Biochemist: The target is a type II toxin-antitoxin system HicA family toxin from Myxococcota.

Target sequence: MTKKAKLLASIRNNPKDVRFDELVTVLEAVGFVRVRQSGSHAIYQHANHPLELVNLQATKDGKAKPYQVSQVIAVLDRCKLEL

Starting nanobody, numbered sequentially like the target: QVQLVESGGGLVQAGGSLRLACIASGRSLSDYVVAWFRQAPGKEREFVAAILWDGGLTYYGESVKGRFTISRDNAKNTVYLQMNRLKPEDTAVYFCAAAELTLTRLGDWDIYKFWGQGTQVTVSS

Structural biologist: Every structure and binding effect here is predicted rather than measured.

Biochemist: What do D54E in the binder's CDR2 and L106Y in CDR3 do?

Structural biologist: Predicted binding is greatly reduced. D54 originally forms a salt bridge with target R36 and hydrogen-bonds to S38, while L106 pairs its backbone with target L51 and rests against L53. The variant has no reliable pose, and this trial cannot separate the edits.

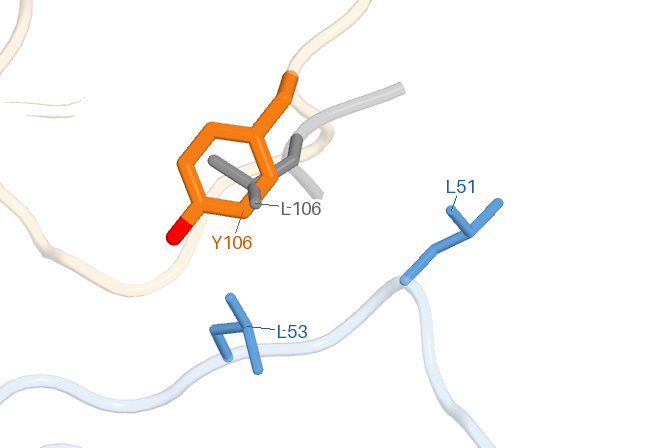
L106Y near target L51 and L53, with the old side chain gray, the new orange and target residues blue. Each close-up shows one of several predicted models, with close polar atoms joined by dashes; the text goes by what most predictions agree on, which may be fewer bonds.

Biochemist: And T104E with G107K, both in CDR3?

Structural biologist: They score far below the start. T104 pairs its backbone with target L53, touches V75 and hydrogen-bonds to R78; G107 grazes target L51. Longer, charged side chains may crowd this region, though the new placement is uncertain.

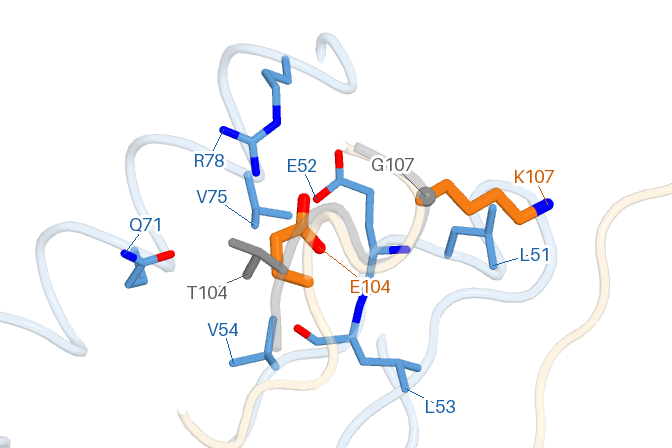
T104E and G107K overlaid on the earlier pose, near target L51, L53, V75 and R78.

Biochemist: What about L57I in CDR2, with L101A, R105D and G107N in CDR3?

Structural biologist: The predicted effect is strongly negative. In the starting design, L57 lies against target R36, L101 against H41 and R105 against R78. Reversing R105's charge might seem to suit that arginine, but the combination has no dependable pose to interpret.

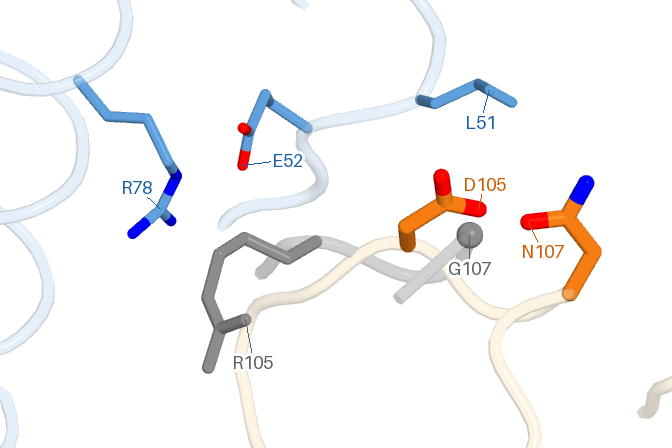
R105D and G107N near target L51, E52 and R78.

Biochemist: Suppose D54E comes with A99M, T102R and L103F in CDR3?

Structural biologist: Predicted binding is essentially unchanged. E54 loses the aspartate's contacts, and F103 gives up packing on target L53 and N55. R102 gains a backbone hydrogen bond to target Q71, while position 99 makes no lasting contact. The salt bridge seems dispensable here, unless something compensates.

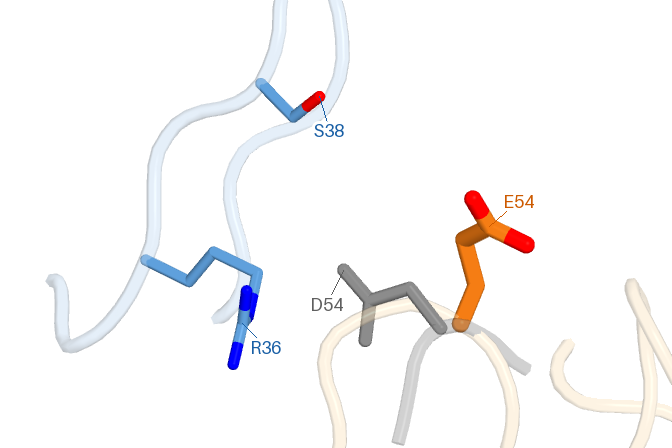
D54E near target R36 and S38.

Biochemist: How do D54S and L103P fare?

Structural biologist: They are predicted to weaken binding, and the pose is unresolved. Serine cannot form the salt bridge to target R36. Proline replaces the leucine against target L53 and N55 and may distort CDR3.

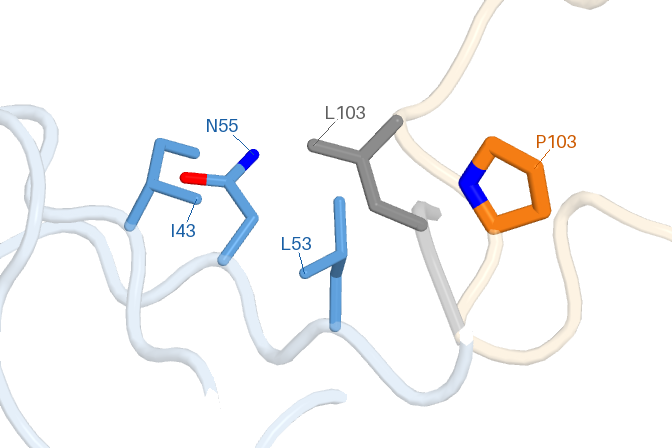
L103P near target I43, L53 and N55.

Biochemist: And G55A alone, in CDR2?

Structural biologist: It scores about level with the start. Unlike glycine, A55 settles against target R36 and hydrogen-bonds to it through the backbone. D54's salt bridge and binder W53's packing on target I43 disappear, perhaps cancelling the gain. The starting design stays.

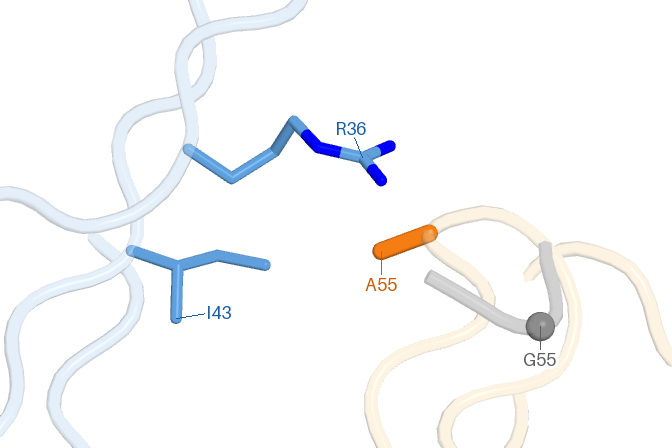
G55A near target R36 and I43, with the old binder overlaid on the new pose.

Biochemist: What does L106Y do by itself?

Structural biologist: Predicted binding is sharply reduced, with no credible pose. Leucine sits against target L53, its backbone paired with L51, and a bulky ring probably disrupts that fit. This edit could account for the first trial's result.

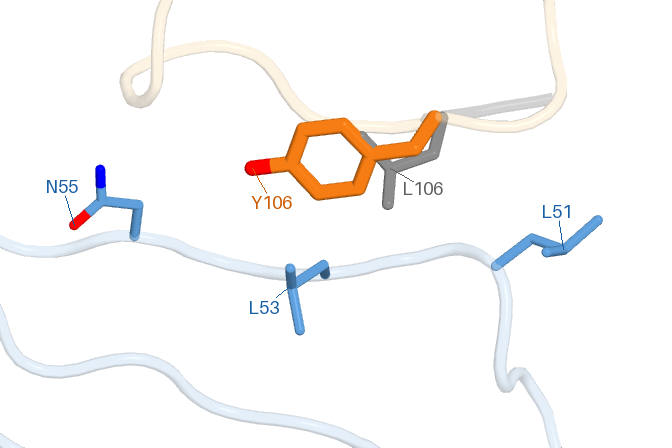
L106Y near target L51, L53 and N55.

Biochemist: What about L103N?

Structural biologist: Predicted binding is improved, making this the best design so far. Leucine only packs against target L53 and N55. Asparagine nestles among V54, N55 and Q71, hydrogen-bonding to Q71 and the N55 backbone. Its amide apparently satisfies polar groups that leucine cannot.

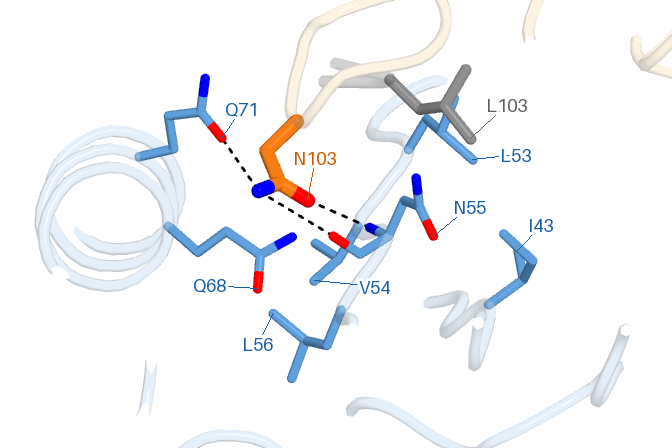
L103N among target V54, N55 and Q71.

Biochemist: Building on that, what does Y59Q in CDR2 do?

Structural biologist: It scores below the best design so far, and its placement is unclear. Y59 now leans on target Q45; flexible glutamine may be a poor substitute for that broad ring.

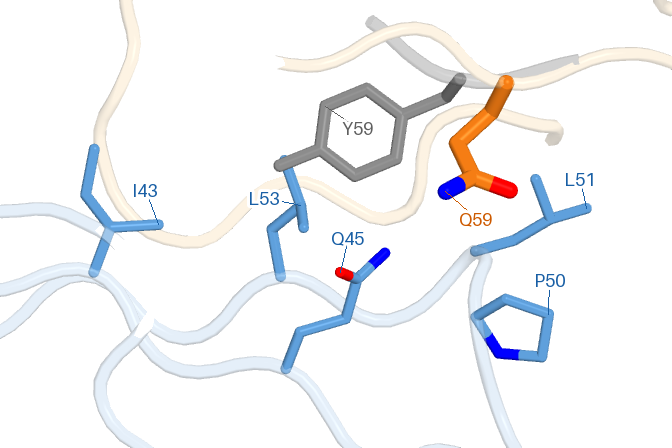
Y59Q near target Q45, L51 and L53.

Biochemist: And L52V and T58Q in CDR2, with N103A and G107N?

Structural biologist: The predicted effect is negative. A103 still touches target Q71 but loses both hydrogen bonds, a plausible cost. V52 hardly reaches target I43 and L53, where leucine packs. N107 gains packing on target L51, and position 58 stays uninvolved.

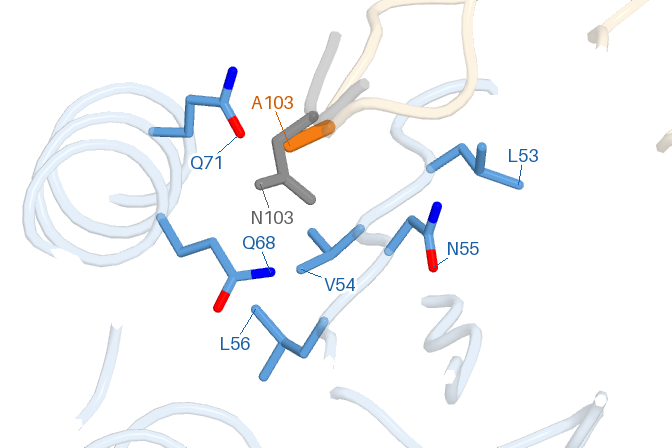
N103A near target V54, N55 and Q71.

Biochemist: What if L52V and G107N accompany T102D and N103K?

Structural biologist: That is predicted to weaken binding. Lysine loses asparagine's hydrogen bonds and only brushes target L53 and Q71, although D102 meets target Y67 and bonds to Q71 through its backbone. Binder T104 also loses its pairing with target L53, suggesting that the loop shifts.

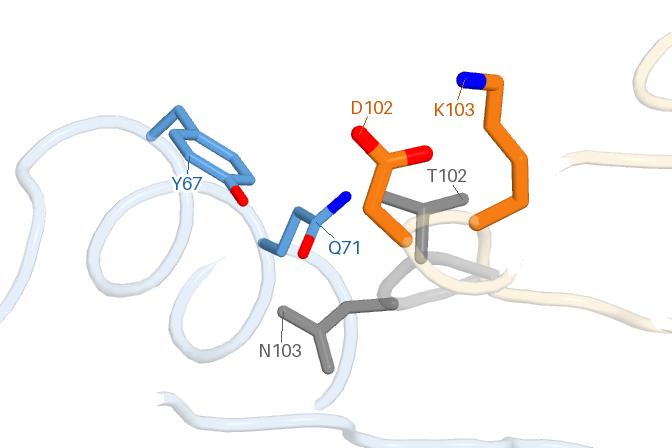
N103K and T102D near target Y67 and Q71, with the old binder overlaid on the new pose.

Biochemist: How about L52V, D54I and G55A together?

Structural biologist: Predicted binding is greatly improved, and all three carry forward. D54 by now scarcely touches target S38, whereas I54 packs against S38 and H41. A55 adds packing to the backbone bond with target R36, and V52 keeps L53 but releases I43. Isoleucine's nonpolar surface may help, but this gain is not isolated to one edit.

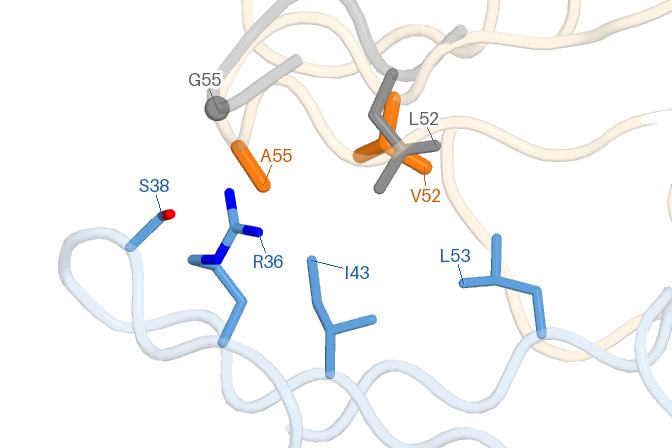
G55A and L52V near target R36, S38, I43 and L53.

Biochemist: What follows from D31H in CDR1, with L57N and L106G?

Structural biologist: They score far below the best design so far, without a trustworthy pose. D31 hydrogen-bonds to target H41, L57 covers V35, R36 and I43, and L106 rests on L53. Removing both leucines probably sacrifices substantial nonpolar packing.

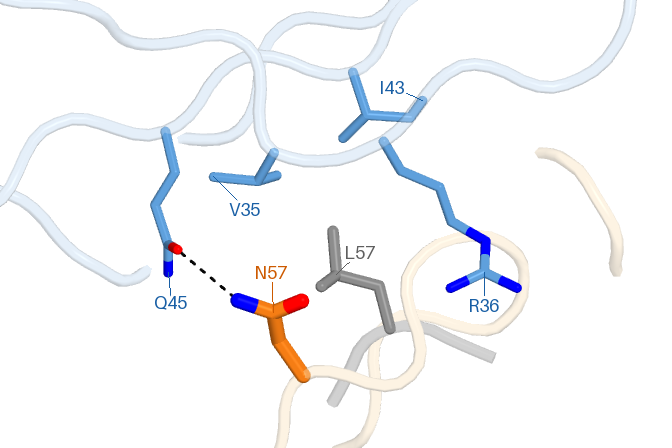
L57N near target V35, R36, I43 and Q45.

Biochemist: And V52Y, G56W and L57M in CDR2, plus G107Y?

Structural biologist: The predicted effect is strongly negative. Three aromatic rings replace small residues beside target L53, R36 and L51, and methionine changes the packing at V35 and I43. Crowding is plausible, but no pose is firm enough to show it.

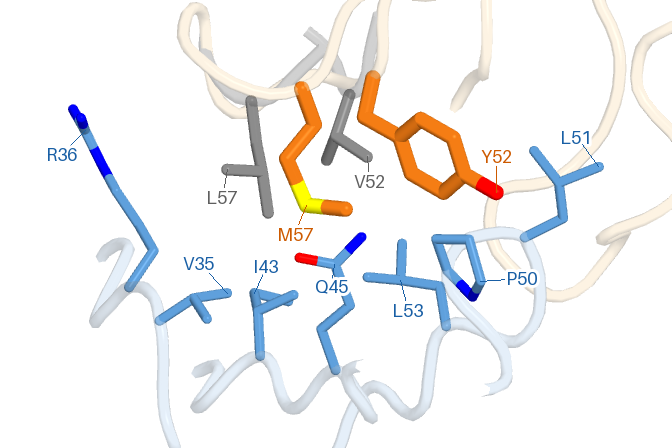
L57M and V52Y near target V35, R36, I43 and L53.

Biochemist: What do V52L, N103Y and T104S do?

Structural biologist: They are predicted to weaken binding greatly. L52 regains target I43, and S104 keeps its backbone pairing while bonding to target R78. However, Y103 loses the hydrogen bonds to target N55 and Q71, perhaps being too large, and binder Y59 loses target Q45.

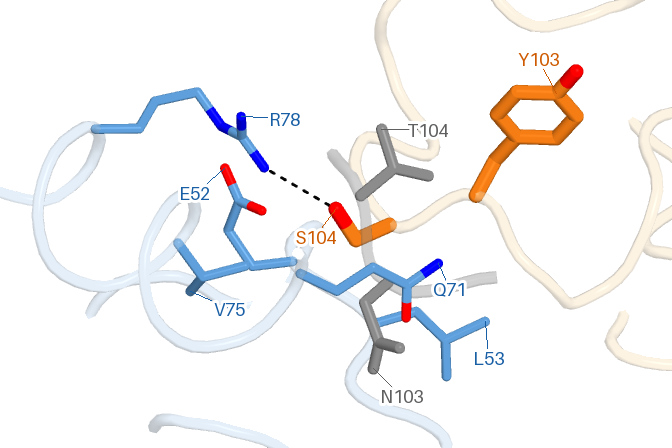
N103Y and T104S near target L53, Q71 and R78, with the old binder overlaid on the new pose.

Biochemist: What about L57Y, with W109V in CDR3?

Structural biologist: This scores above the best design so far and replaces it. Y57 keeps leucine's contacts with target V35, R36 and I43, then reaches Q45 and hydrogen-bonds to it, as binder Y59 loses its own bond there. Position 109 has no stable target contact, so tyrosine is the likelier contributor.

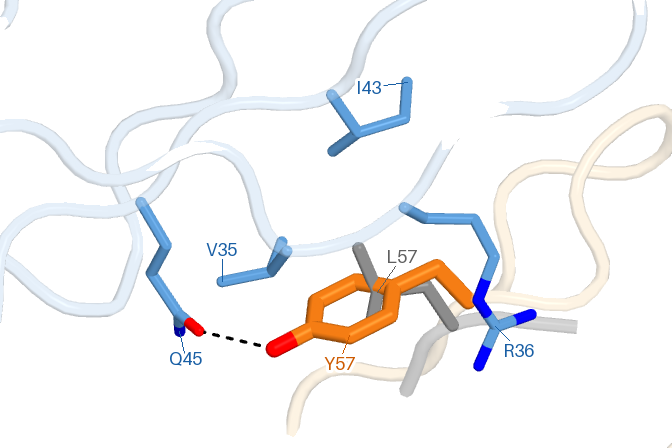
L57Y beside target V35, R36, I43 and Q45.

Biochemist: And A55T, G56S, L101D and R105N?

Structural biologist: Predicted binding is reduced. T55 extends its packing to target S38 and I43, S56 still skims R36, and D101 and N105 gain hydrogen bonds to target N55 and E52. Yet binder I54 and T102 lose theirs to target S38 and Q71. Replacing leucine with a charge may also carry a desolvation cost.

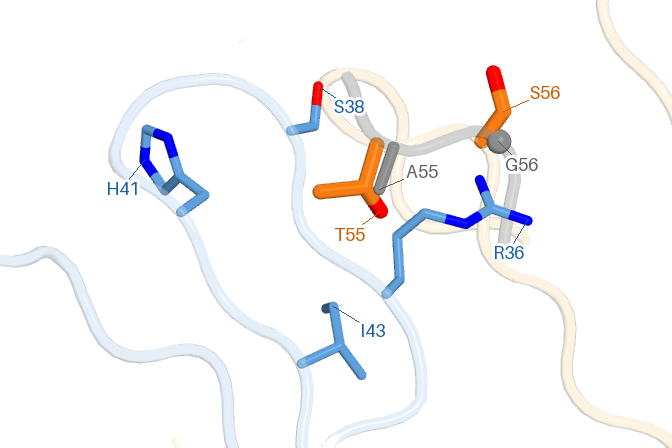
A55T and G56S near target R36, S38, H41 and I43.

Biochemist: How do S30D in CDR1 and I111E and K113S in CDR3 fare?

Structural biologist: The predicted effect is negative. None holds a target contact before or after. Binder T102 loses its hydrogen bond to target Q71, but the contacts offer no clear explanation.

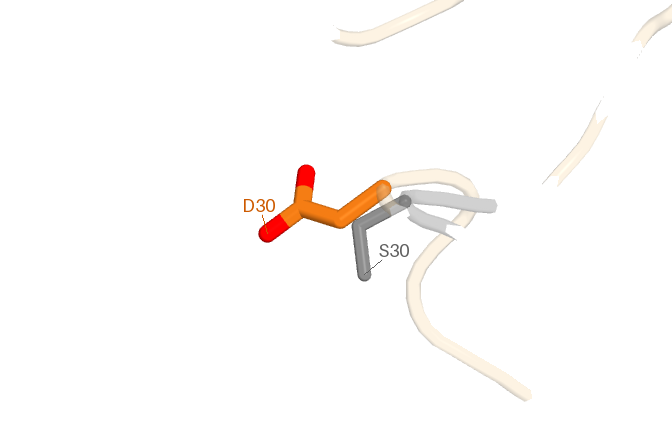
S30D, with no target residue close enough to draw.

Biochemist: What about N103T, G107N, D110E and K113S, all in CDR3?

Structural biologist: Together they are predicted to strengthen binding and are kept. T103 retains the hydrogen bond to target N55's backbone and packs on V54 and Q71, though it drops the bond to Q71. N107 adds packing on target L51, while positions 110 and 113 remain off the interface. The credit cannot be divided.

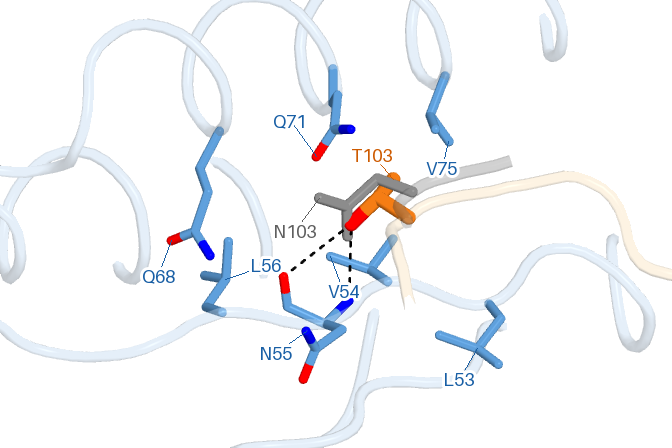
N103T among target V54, N55 and Q71.

Biochemist: Which design is best overall?

Structural biologist: That one, with a confidently modelled interface and predicted binding greatly improved over the start. It carries L52V, D54I, G55A, L57Y, L103T, G107N, W109V, D110E and K113S.

Final sequence: QVQLVESGGGLVQAGGSLRLACIASGRSLSDYVVAWFRQAPGKEREFVAAIVWIAGYTYYGESVKGRFTISRDNAKNTVYLQMNRLKPEDTAVYFCAAAELTTTRLNDVEIYSFWGQGTQVTVSS

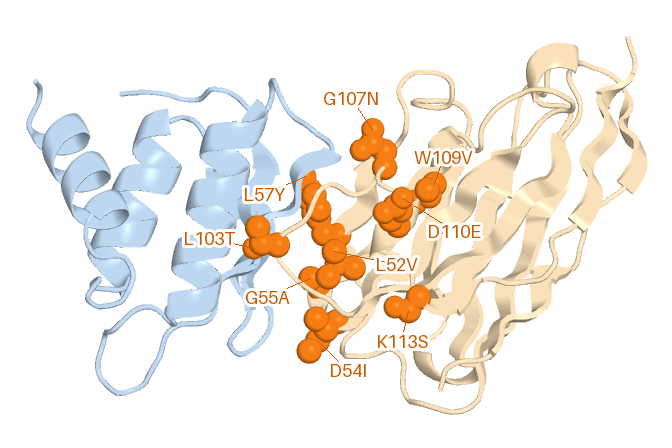
The final complex, with the target pale blue, the binder pale orange and changed side chains as orange spheres.

Biochemist: So what does this target want from a binder?

Structural biologist: The predictions favor a CDR3 that pairs with the target's strand, through the backbones of binder T104 and L106 against target L53 and L51. They favor leucine at binder 101 and 106 for packing, and a small polar residue at 103, asparagine or threonine, to bond with target N55's backbone. Binder T102 adds a hydrogen bond to target Q71.

In CDR2, they favor compact nonpolar residues at 52, 54 and 55, facing the target surface around R36, S38 and H41, with tyrosines at 57 and 59 reaching target Q45. The original salt bridge appears unnecessary.

They argue most directly against tyrosine at binder 106 and glutamine at 59. With less certainty, since those edits come in combinations, they also disfavor proline, alanine, lysine or tyrosine at 103, stripping nonpolar packing from 57, 101 or 106, and crowding the interface with several new aromatic rings.